The site on this Fic/DOC family protein from Pasteurellaceae poses a mixed chemical problem. Phenylalanines, leucines and isoleucines sit among charged and polar side chains, so a binder has to cover greasy surface while accommodating groups that prefer water.

The target sequence: MFNEIYSWAGEIRSIDISKGDTMFATSSRIIPELEKLFNELKNEQFLKNTLPEKIPARLAYYLGKINAIHPFREGNGRTQRLFINQLAQTLGFYLNLEKVSADEMIQASILSHKCDYSALENIIKKGLTPIPK

The starting design, an 84-residue helical minibinder: QNEEDAKIYGAFMKNLTQIVLNQVENPELYTKEELLENIESALRIEKRYLKEAKEKGADEKFIKKYENLIKDVEKLRKEVEAMQ

Co-folded model of the target and the binder:
């Protein structure tokens, strides 16, 4: 499923380069943009004060932002999921995204690029389970 | 509480390191200048966040692990500097 996302992302970048007016990210902006997002997470106290019913929405926001900053060109979606899983664990949850179909994840990622995080939120709600004491 | 924060800092530093490693492993997608710029950014951020993690009570095993991670990225920088 990375191939479909990669093809779509590659097509967009090719079009922007050929026009010479580049609004879309170069690789050099990935690291600074991730730092900005991490600082946003720090200012939100790593979600520790977030109401439990809002945690899926906030995780969806951060997962969607990470995916938007770092498209799947290098096949690196596992790294992004590992980070979100560690964050969920600090909040008392396992987050299992392995049962999500490739089509569902692709659709949710496309919507999140349009700032609609509702599909990612539903995916996260289905994947969260409390860590047993 | 501070131990959980340190874990999140560590996860982020590992994320940045994996990103620059993946970029170097796919050099046809990046210029040498882009690779070096991203490595320098990762090093600066990782060094700052390790300091922040120390201030939040990270234990010595954590600190040693991520000092070694930073040294590995510094070695990667030298390797990229030597590229064609």
């Amino acid at each position: 499923m990375f191939n479909e996302i990669y093809s779509w992302a590659g097509e967009i970048r090719s079009i922007d380069i050929s026009k010479g007016d580049t609004m879309f990210a170069t690789s050099s902006r990935i690291i600074p943009e991730l730092e900005k997002l991490f600082n946003e997470l720090k200012n939100e106290q790593f979600l520790k004060n977030t109401l439990p019913e809002k945690i899926p929405a906030r995780l969806a926001y951060y997962l969607g932002k990470i995916n938007a900053i770092h498209p799947f060109r290098e096949g690196n979606g596992r790294t992004q999921r590992l980070f979100i899983n560690q964050l969920a664990q600090t909040l008392g949850f396992y987050l299992n995204l392995e049962k999500v179909s490739a089509d569902e994840m692709i659709q949710a990622s496309i919507l999140s690029h349009k700032c609609d995080y509702s599909a990612l939120e539903n995916i996260i709600k289905k994947g969260l389970t409390p860590i047993p004491k | 509480q501070n131990e959980e924060d340190a874990k999140i800092y560590g996860a982020f530093m590992k994320n940045l390191t994996q990103i620059v490693l993946n970029q170097v492993e796919n050099p046809e997608l990046y210029t040498k200048e882009e690779l070096l710029e991203n490595i320098e950014s990762a090093l600066r951020i990782e060094k700052r966040y390790l300091k922040e993690a120390k201030e939040k009570g990270a234990d010595e095993k954590f600190i040693k692990k991520y000092e070694n991670l930073i040294k590995d990225v510094e070695k990667l920088r030298k390797e990229v500097e030597a590229m064609q």

Every structure and every verdict on binding here comes from computation, not measurement. Substituted residues always belong to the binder, and the residues they touch belong to the target.

## Step 1: Glu4

Glu4, in the first helix, grazes the target's Lys48 and Thr90. Glu4→Asp: no predicted change in binding. The shorter acid rests against Thr90 with the same charge. The starting design stays.

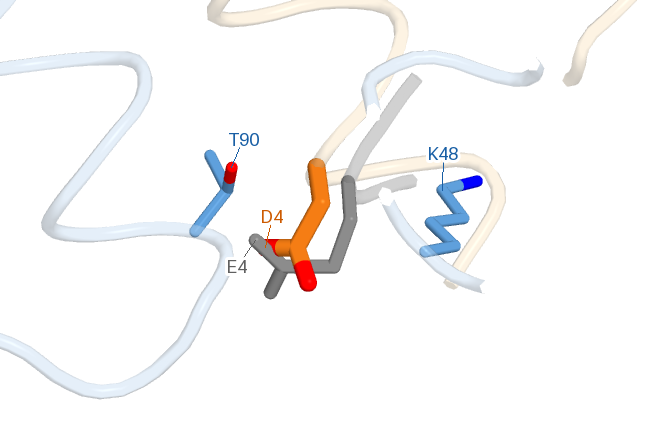
Glu4→Asp near Lys48 and Thr90, with the old side chain gray, the new one orange and target residues blue. Dashes in these pictures mark polar contacts in a single prediction; the text counts only contacts that most of the models share.

## Step 2: Ser41

Here Ser41→Asp is examined, where the second helix meets the target's Ile31. Predicted binding is essentially unaffected. Aspartate adds contact with Pro32, but the pose shifts and the binder's Tyr30 loses its hydrogen bond to the target's Glu74, perhaps an even trade. It is not kept.

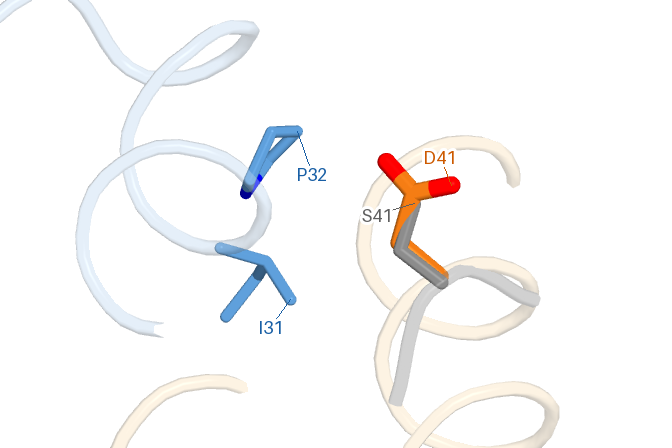
Ser41→Asp beside the target's Ile31 and Pro32.

## Step 3: Leu21

Leu21, in the first helix, has no lasting target contact. The Leu21→Lys variant's predicted engagement intensifies, making it the best design so far.

Lysine makes no steady contact either. Elsewhere, the binder's Tyr9 gains a hydrogen bond to the target's Lys42, Tyr49 switches its hydrogen bond from Asn39 to Glu35, and Glu52 loses its salt bridge to Lys42. These distant changes do not clearly explain the gain.

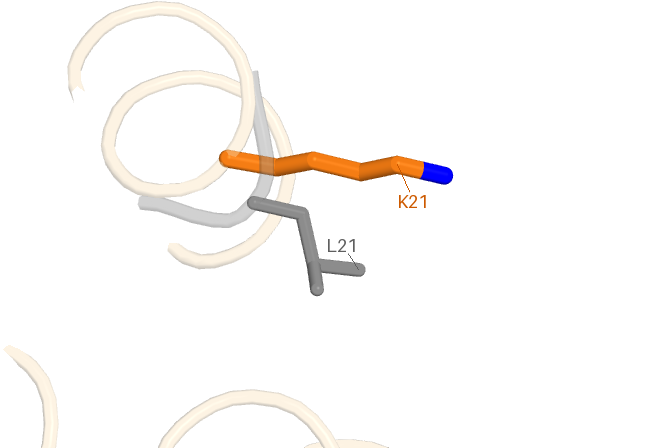
Leu21→Lys, with no target residue close enough to draw.

## Step 4: Tyr9, Phe12, Gln18, Asn26

Tyr9 lies against the target's Phe38, Lys42 and Phe46, and Phe12 against Leu34, Glu35, Phe38 and Phe83. Gln18 meets Thr79, and Asn26 brushes Glu74. Tyr9→Pro, Phe12→Leu, Gln18→Lys and Asn26→Ser: a far worse predicted binder, which is dropped.

No reliable pose emerges. Proline disrupts helices and leucine covers less than phenylalanine, so either could contribute.

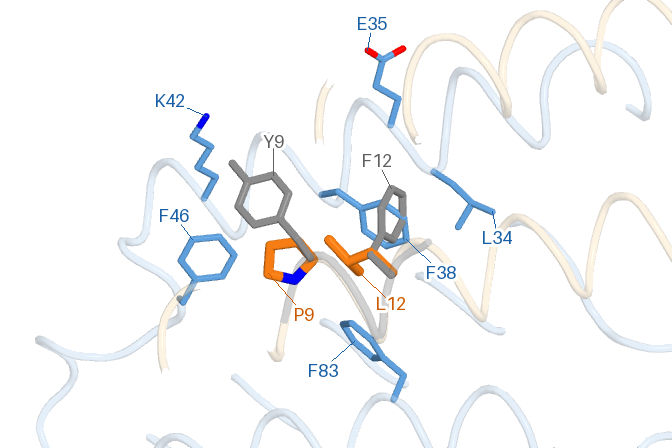
Phe12→Leu and Tyr9→Pro near the target's Leu34, Phe38, Phe46 and Phe83.

## Step 5: Ala11, Gln18, Leu29, Ile45

Here Ala11→Ser, Gln18→Asn, Leu29→Asn and Ile45→Ser are examined. Ala11 touches the target's Phe83 and Gln86, Gln18 touches Thr79, Leu29 skims Glu74, and Ile45 leans on Glu35. Predicted binding is greatly diminished, and the set is discarded.

The binder cannot be placed with confidence. Making three nonpolar residues polar may undermine both interface and fold.

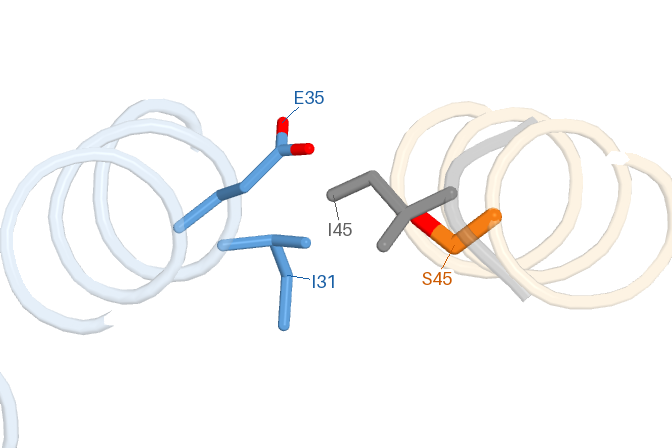
Ile45→Ser overlaid on the earlier pose, near the target's Ile31 and Glu35.

## Step 6: Glu34, Asn38, Ile45, Tyr49

In the second helix, Glu34 grazes the target's Phe24 and Ser27, while Asn38 hydrogen-bonds to the Ser27 backbone and touches Ile31. Ile45 and Tyr49 both meet Glu35, and Tyr49 also reaches Phe38. With Glu34→Phe, Asn38→Tyr, Ile45→Asn and Tyr49→Leu, predicted engagement fades sharply.

The pose is uncertain and nothing is kept. Tyrosine may be too bulky at position 38, and Ile45 has again turned polar, but neither is tested alone.

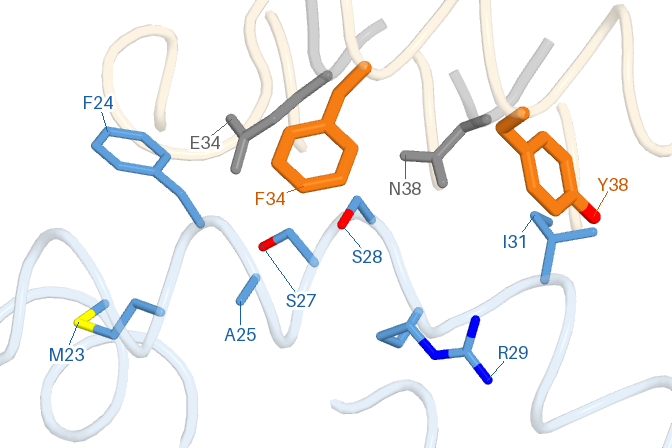
Asn38→Tyr and Glu34→Phe overlaid on the earlier pose, near the target's Phe24, Ser27 and Ile31.

## Step 7: Glu4, Asn15, Lys51, Lys65

Glu4 now rests on the target's Thr90 and Asn15 on Thr79, while Lys51 and Lys65 have no steady partners. Glu4→Asp, Asn15→Met, Lys51→Arg and Lys65→Gln: a better predicted binder. All four carry forward in the best design so far.

Met15 reaches Ile66 and Gln80 as well as Thr79. Asp4 stays on Thr90, and positions 51 and 65 remain out of contact. The binder's Lys7 picks up Gln86 and Arg44 pairs with Glu35, while Tyr49 loses its hydrogen bond. Methionine's flexible, nonpolar reach is a plausible source of the gain, though it is not isolated.

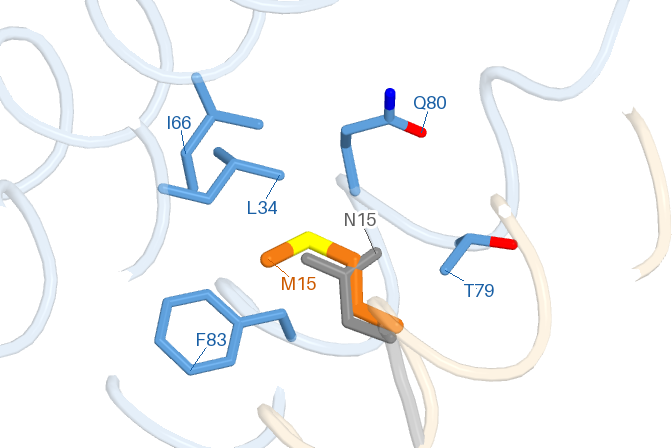
Asn15→Met among the target's Leu34, Ile66, Thr79, Gln80 and Phe83.

## Step 8: Phe12, Leu16, Glu37, Arg44

Here Phe12→Leu, Leu16→Ala, Glu37→Gln and Arg44→Ala are examined. Phe12 covers the target's Leu34, Phe38 and Phe83, Leu16 covers Ile31 and Leu34, Glu37 touches Ser28, and Arg44 pairs with Glu35. Predicted binding is diminished, so the set is dropped.

The binder docks differently, with Leu12 against Leu34, Phe72 and Thr79, and a backbone hydrogen bond linking Ala16 to Gln86. Shrinking two neighboring hydrophobic residues may loosen the original fit.

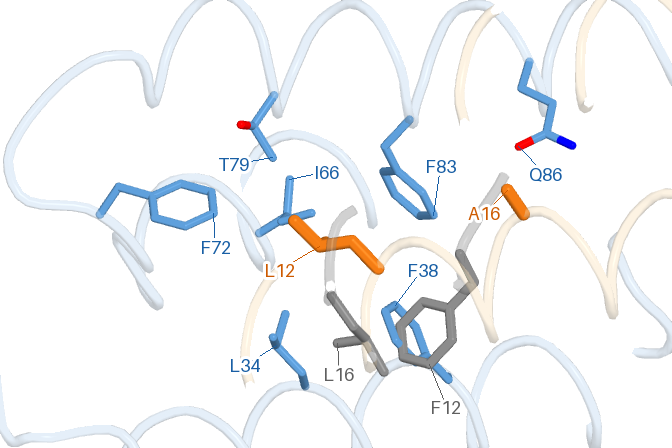
Phe12→Leu and Leu16→Ala with the target's Leu34, Phe72, Thr79 and Gln86.

## Step 9: Asn22, Glu37, Ala42, Arg48

Asn22 touches the target's Asn76, Glu37 touches Ser28, Ala42 brushes Ile31, and Arg48 pairs with Glu35. With Asn22→Gln, Glu37→Leu, Ala42→Met and Arg48→Lys, engagement likely remains steady.

Gln22 hydrogen-bonds to Asn76, Met42 settles on Ile31, and the other two keep their partners. The extra contacts bring no evident benefit, and the set is not adopted.

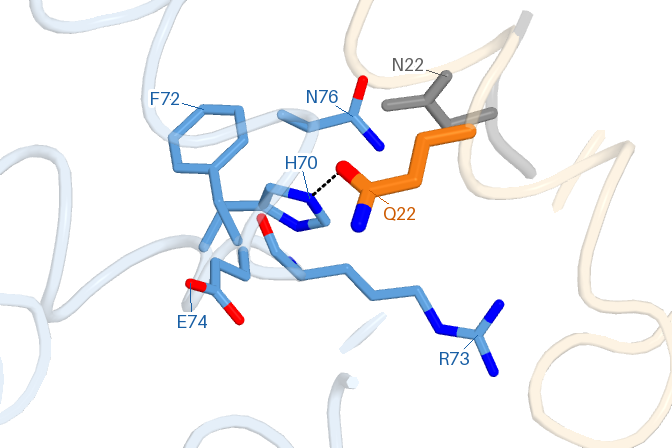
Asn22→Gln near the target's His70, Glu74 and Asn76.

## Step 10: Tyr9, Lys14, Glu34, Arg44

Tyr9 covers the target's Phe38 and Phe46 and hydrogen-bonds to Lys42. Lys14 skims Thr79, Glu34 skims Ser27, and Arg44 pairs with Glu35. Tyr9→Phe, Lys14→Leu, Glu34→Tyr and Arg44→Glu: no predicted change in binding, and none is kept.

Phe9 preserves the ring contacts, suggesting the hydroxyl is optional. Glu44 puts like charge near Glu35, perhaps offset as the binder's Tyr49 regains its hydrogen bond there.

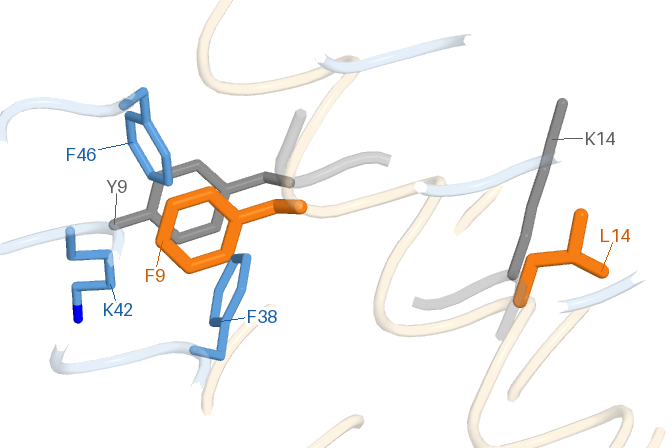
Tyr9→Phe and Lys14→Leu, with the target's Phe38, Lys42 and Phe46.

## Step 11: Arg48

Here Arg48→His is examined, at a salt bridge to the target's Glu35. Modelled binding is about the same. The shorter, mostly neutral histidine loses contact, so this bridge appears dispensable. Arginine stays.

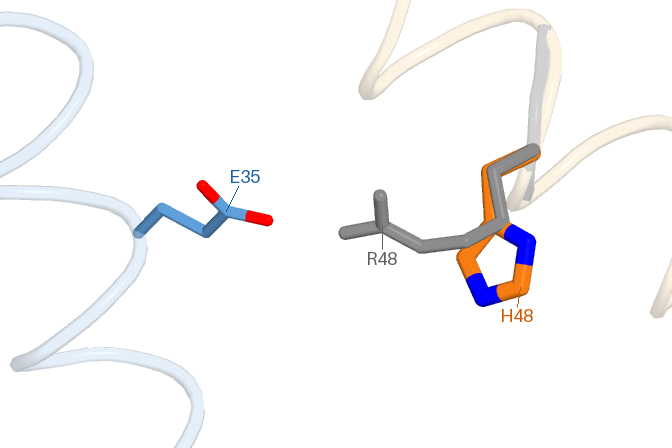
Arg48→His with the target's Glu35.

## Step 12: Asp5, Tyr9, Asn38, Lys78

Asp5 touches the target's Phe46, Tyr9 spans Phe38, Lys42 and Phe46, Asn38 meets Ser27 and Ile31, and Lys78 has no steady partner. With Asp5→Glu, Tyr9→Lys, Asn38→Thr and Lys78→Ala, predicted engagement holds level.

Lys9 still lies on Phe38, presumably through its hydrocarbon stem, despite like charge from Lys42. Thr38 keeps Ile31 without the backbone hydrogen bond. Both positions seem to have some latitude, but nothing carries forward.

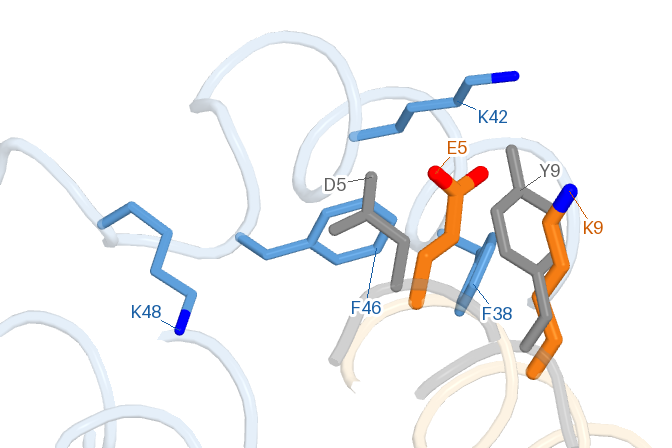
Tyr9→Lys and Asp5→Glu near the target's Phe38, Lys42, Phe46 and Lys48.

## Step 13: Arg44

Arg44 forms the other salt bridge to the target's Glu35. Arg44→Ile: no expected change in binding. Isoleucine makes no lasting contact, but the binder's Tyr49 hydrogen-bonds to Glu35, possibly compensating. Arginine is retained.

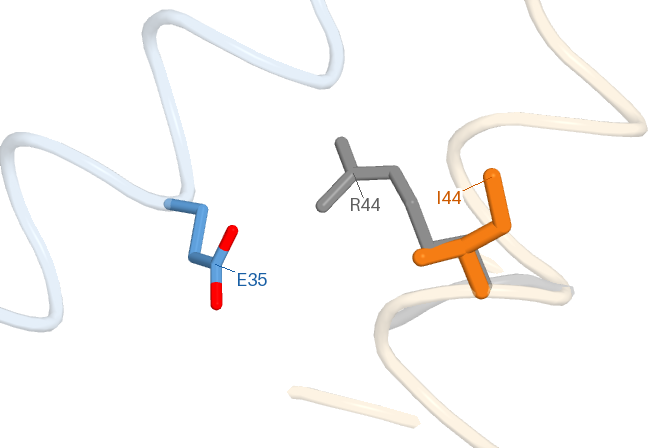
Arg44→Ile with the target's Glu35.

## Step 14: Lys7, Lys14, Glu40, Leu69

Here Lys7→Ala, Lys14→Gly, Glu40→Asp and Leu69→His are examined. Lys7 touches the target's Gln86, Lys14 grazes Thr79, and the others make no steady contact. Predicted binding is largely unaffected. Even alanine reaches Gln86, so length seems unnecessary at position 7. The set is left behind.

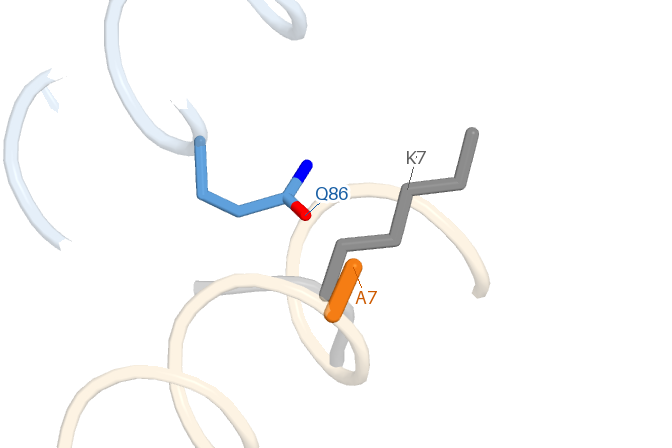
Lys7→Ala beside the target's Gln86.

## Step 15: Tyr9, Phe12, Asn22, Asn38

Tyr9 and Phe12 share the target's Phe38, Asn22 touches Asn76, and Asn38 bonds to the Ser27 backbone. With Tyr9→Thr, Phe12→Met, Asn22→Phe and Asn38→Tyr, computed engagement falls steeply.

No dependable pose remains, and the variant is dropped. Losing Phe12 and placing tyrosine at position 38 both recur from earlier setbacks, making each a suspect.

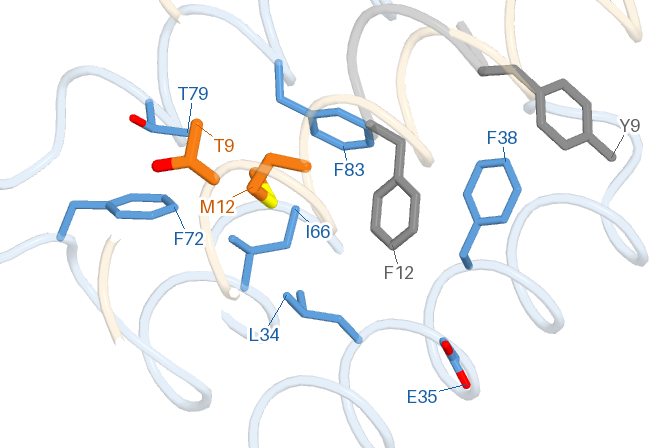
Phe12→Met and Tyr9→Thr with the target's Leu34, Phe38 and Phe83.

## Step 16: Ile8

Ile8 nestles among the target's Phe38, Phe46, Phe83 and Thr90. Ile8→Leu: no predicted change in binding. Leucine trades Phe38 and Phe83 for Gln86 and Leu87, suggesting that either shape fills this nonpolar spot. Isoleucine stays.

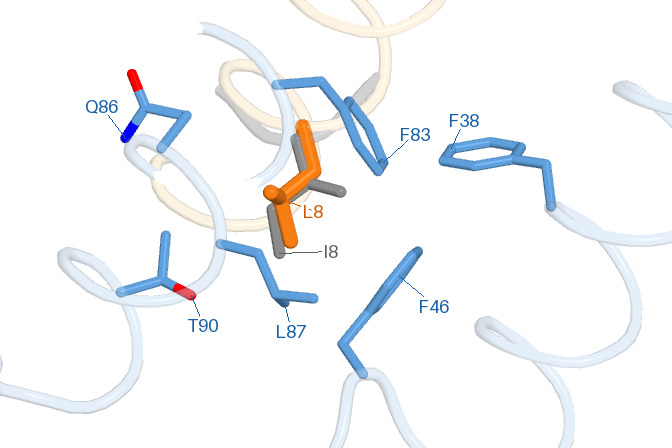
Ile8→Leu among the target's Phe38, Phe46, Phe83, Gln86, Leu87 and Thr90.

## Step 17: Arg44

Here Arg44→Asp is examined, reversing the charge paired with the target's Glu35. Predicted binding scarcely moves, and the substitution is not kept. Aspartate makes no steady contact, and the binder's Tyr49 again bonds to Glu35. This bridge also looks optional.

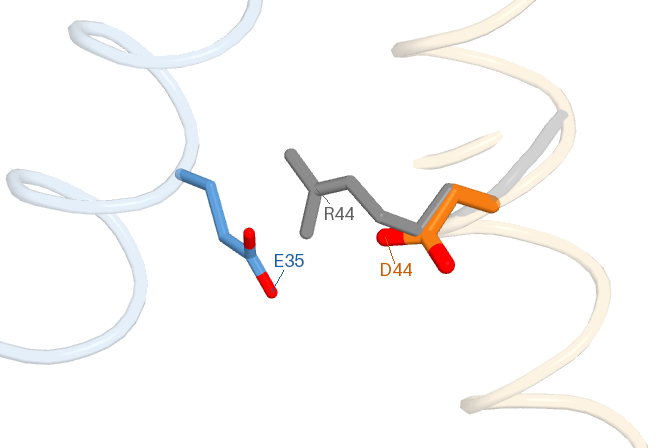
Arg44→Asp with the target's Glu35.

## Step 18: Ala11, Phe12, Asn26, Arg44

Ala11 and Phe12 both touch the target's Phe83, Asn26 has no steady partner, and Arg44 pairs with Glu35. With Ala11→Val, Phe12→Glu, Asn26→His and Arg44→Asn, predicted engagement drops drastically.

The variant has no trustworthy pose and is discarded. Since position 44 tolerates varied chemistry, likelier causes are burying an acid among hydrophobic residues or crowding Phe83 with valine.

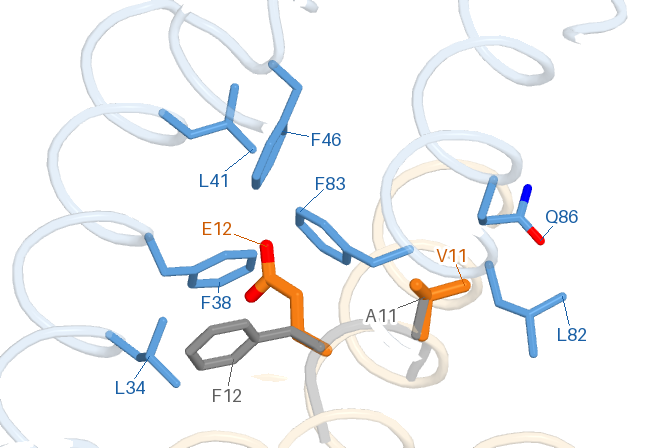
Phe12→Glu and Ala11→Val overlaid on the earlier pose, near the target's Leu34, Phe38, Phe83 and Gln86.

## Step 19: Gln18

Gln18 rests on the target's Thr79. Gln18→Leu: no predicted change in binding. Leucine keeps that contact, so the amide seems unnecessary, while the binder's Met15 loses touch with Gln80. Glutamine stays.

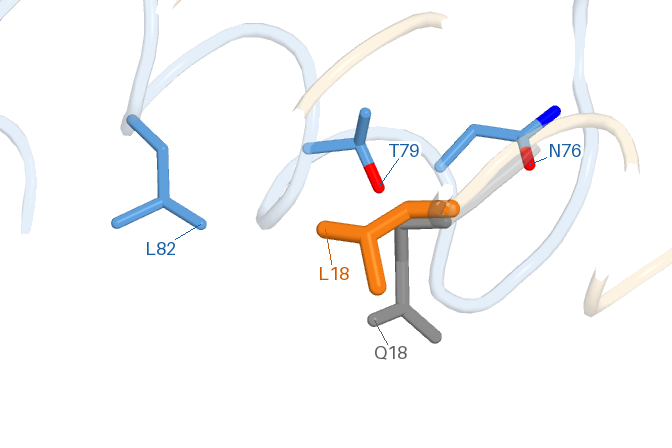
Gln18→Leu near the target's Asn76, Thr79 and Leu82.

## What the target wants

The best design overall comes from step 7 and carries Glu4→Asp, Asn15→Met, Leu21→Lys, Lys51→Arg and Lys65→Gln. Its interface is modelled with confidence, and it is predicted to bind far better than the start.

Its sequence: QNEDDAKIYGAFMKMLTQIVKNQVENPELYTKEELLENIESALRIEKRYLREAKEKGADEKFIKQYENLIKDVEKLRKEVEAMQ

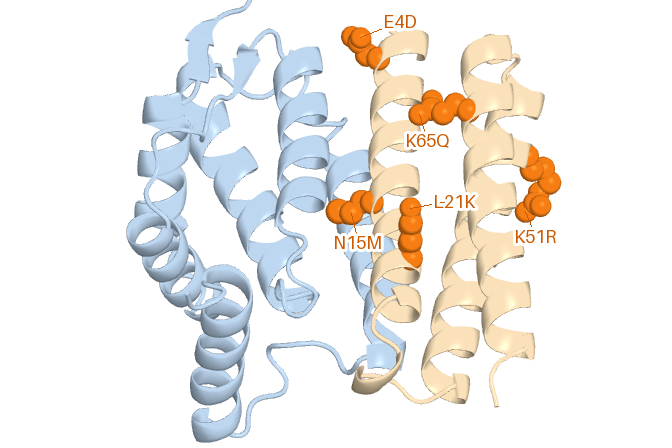
The final complex, with the target pale blue, the binder pale orange and side chains that differ from the start as orange spheres.

The predictions favor a hydrophobic stripe along the binder's first helix: isoleucine or leucine at position 8, phenylalanine at 12 against the target's Leu34, Phe38 and Phe83, methionine at 15 reaching Ile66, and Leu16 and Ile19 over Ile31. Away from the interface, they favor lysine over leucine at 21.

They also lean toward alanine at binder position 11, a modest side chain at 38 and isoleucine at 45. Position 9 accepts an aromatic ring or lysine, and either salt bridge to the target's Glu35 can go with little predicted cost.

The changes to avoid are replacing Phe12, putting proline in the first helix, adding tyrosine at 38 and making position 45 polar. Each appears only alongside other substitutions, so these warnings remain inferences.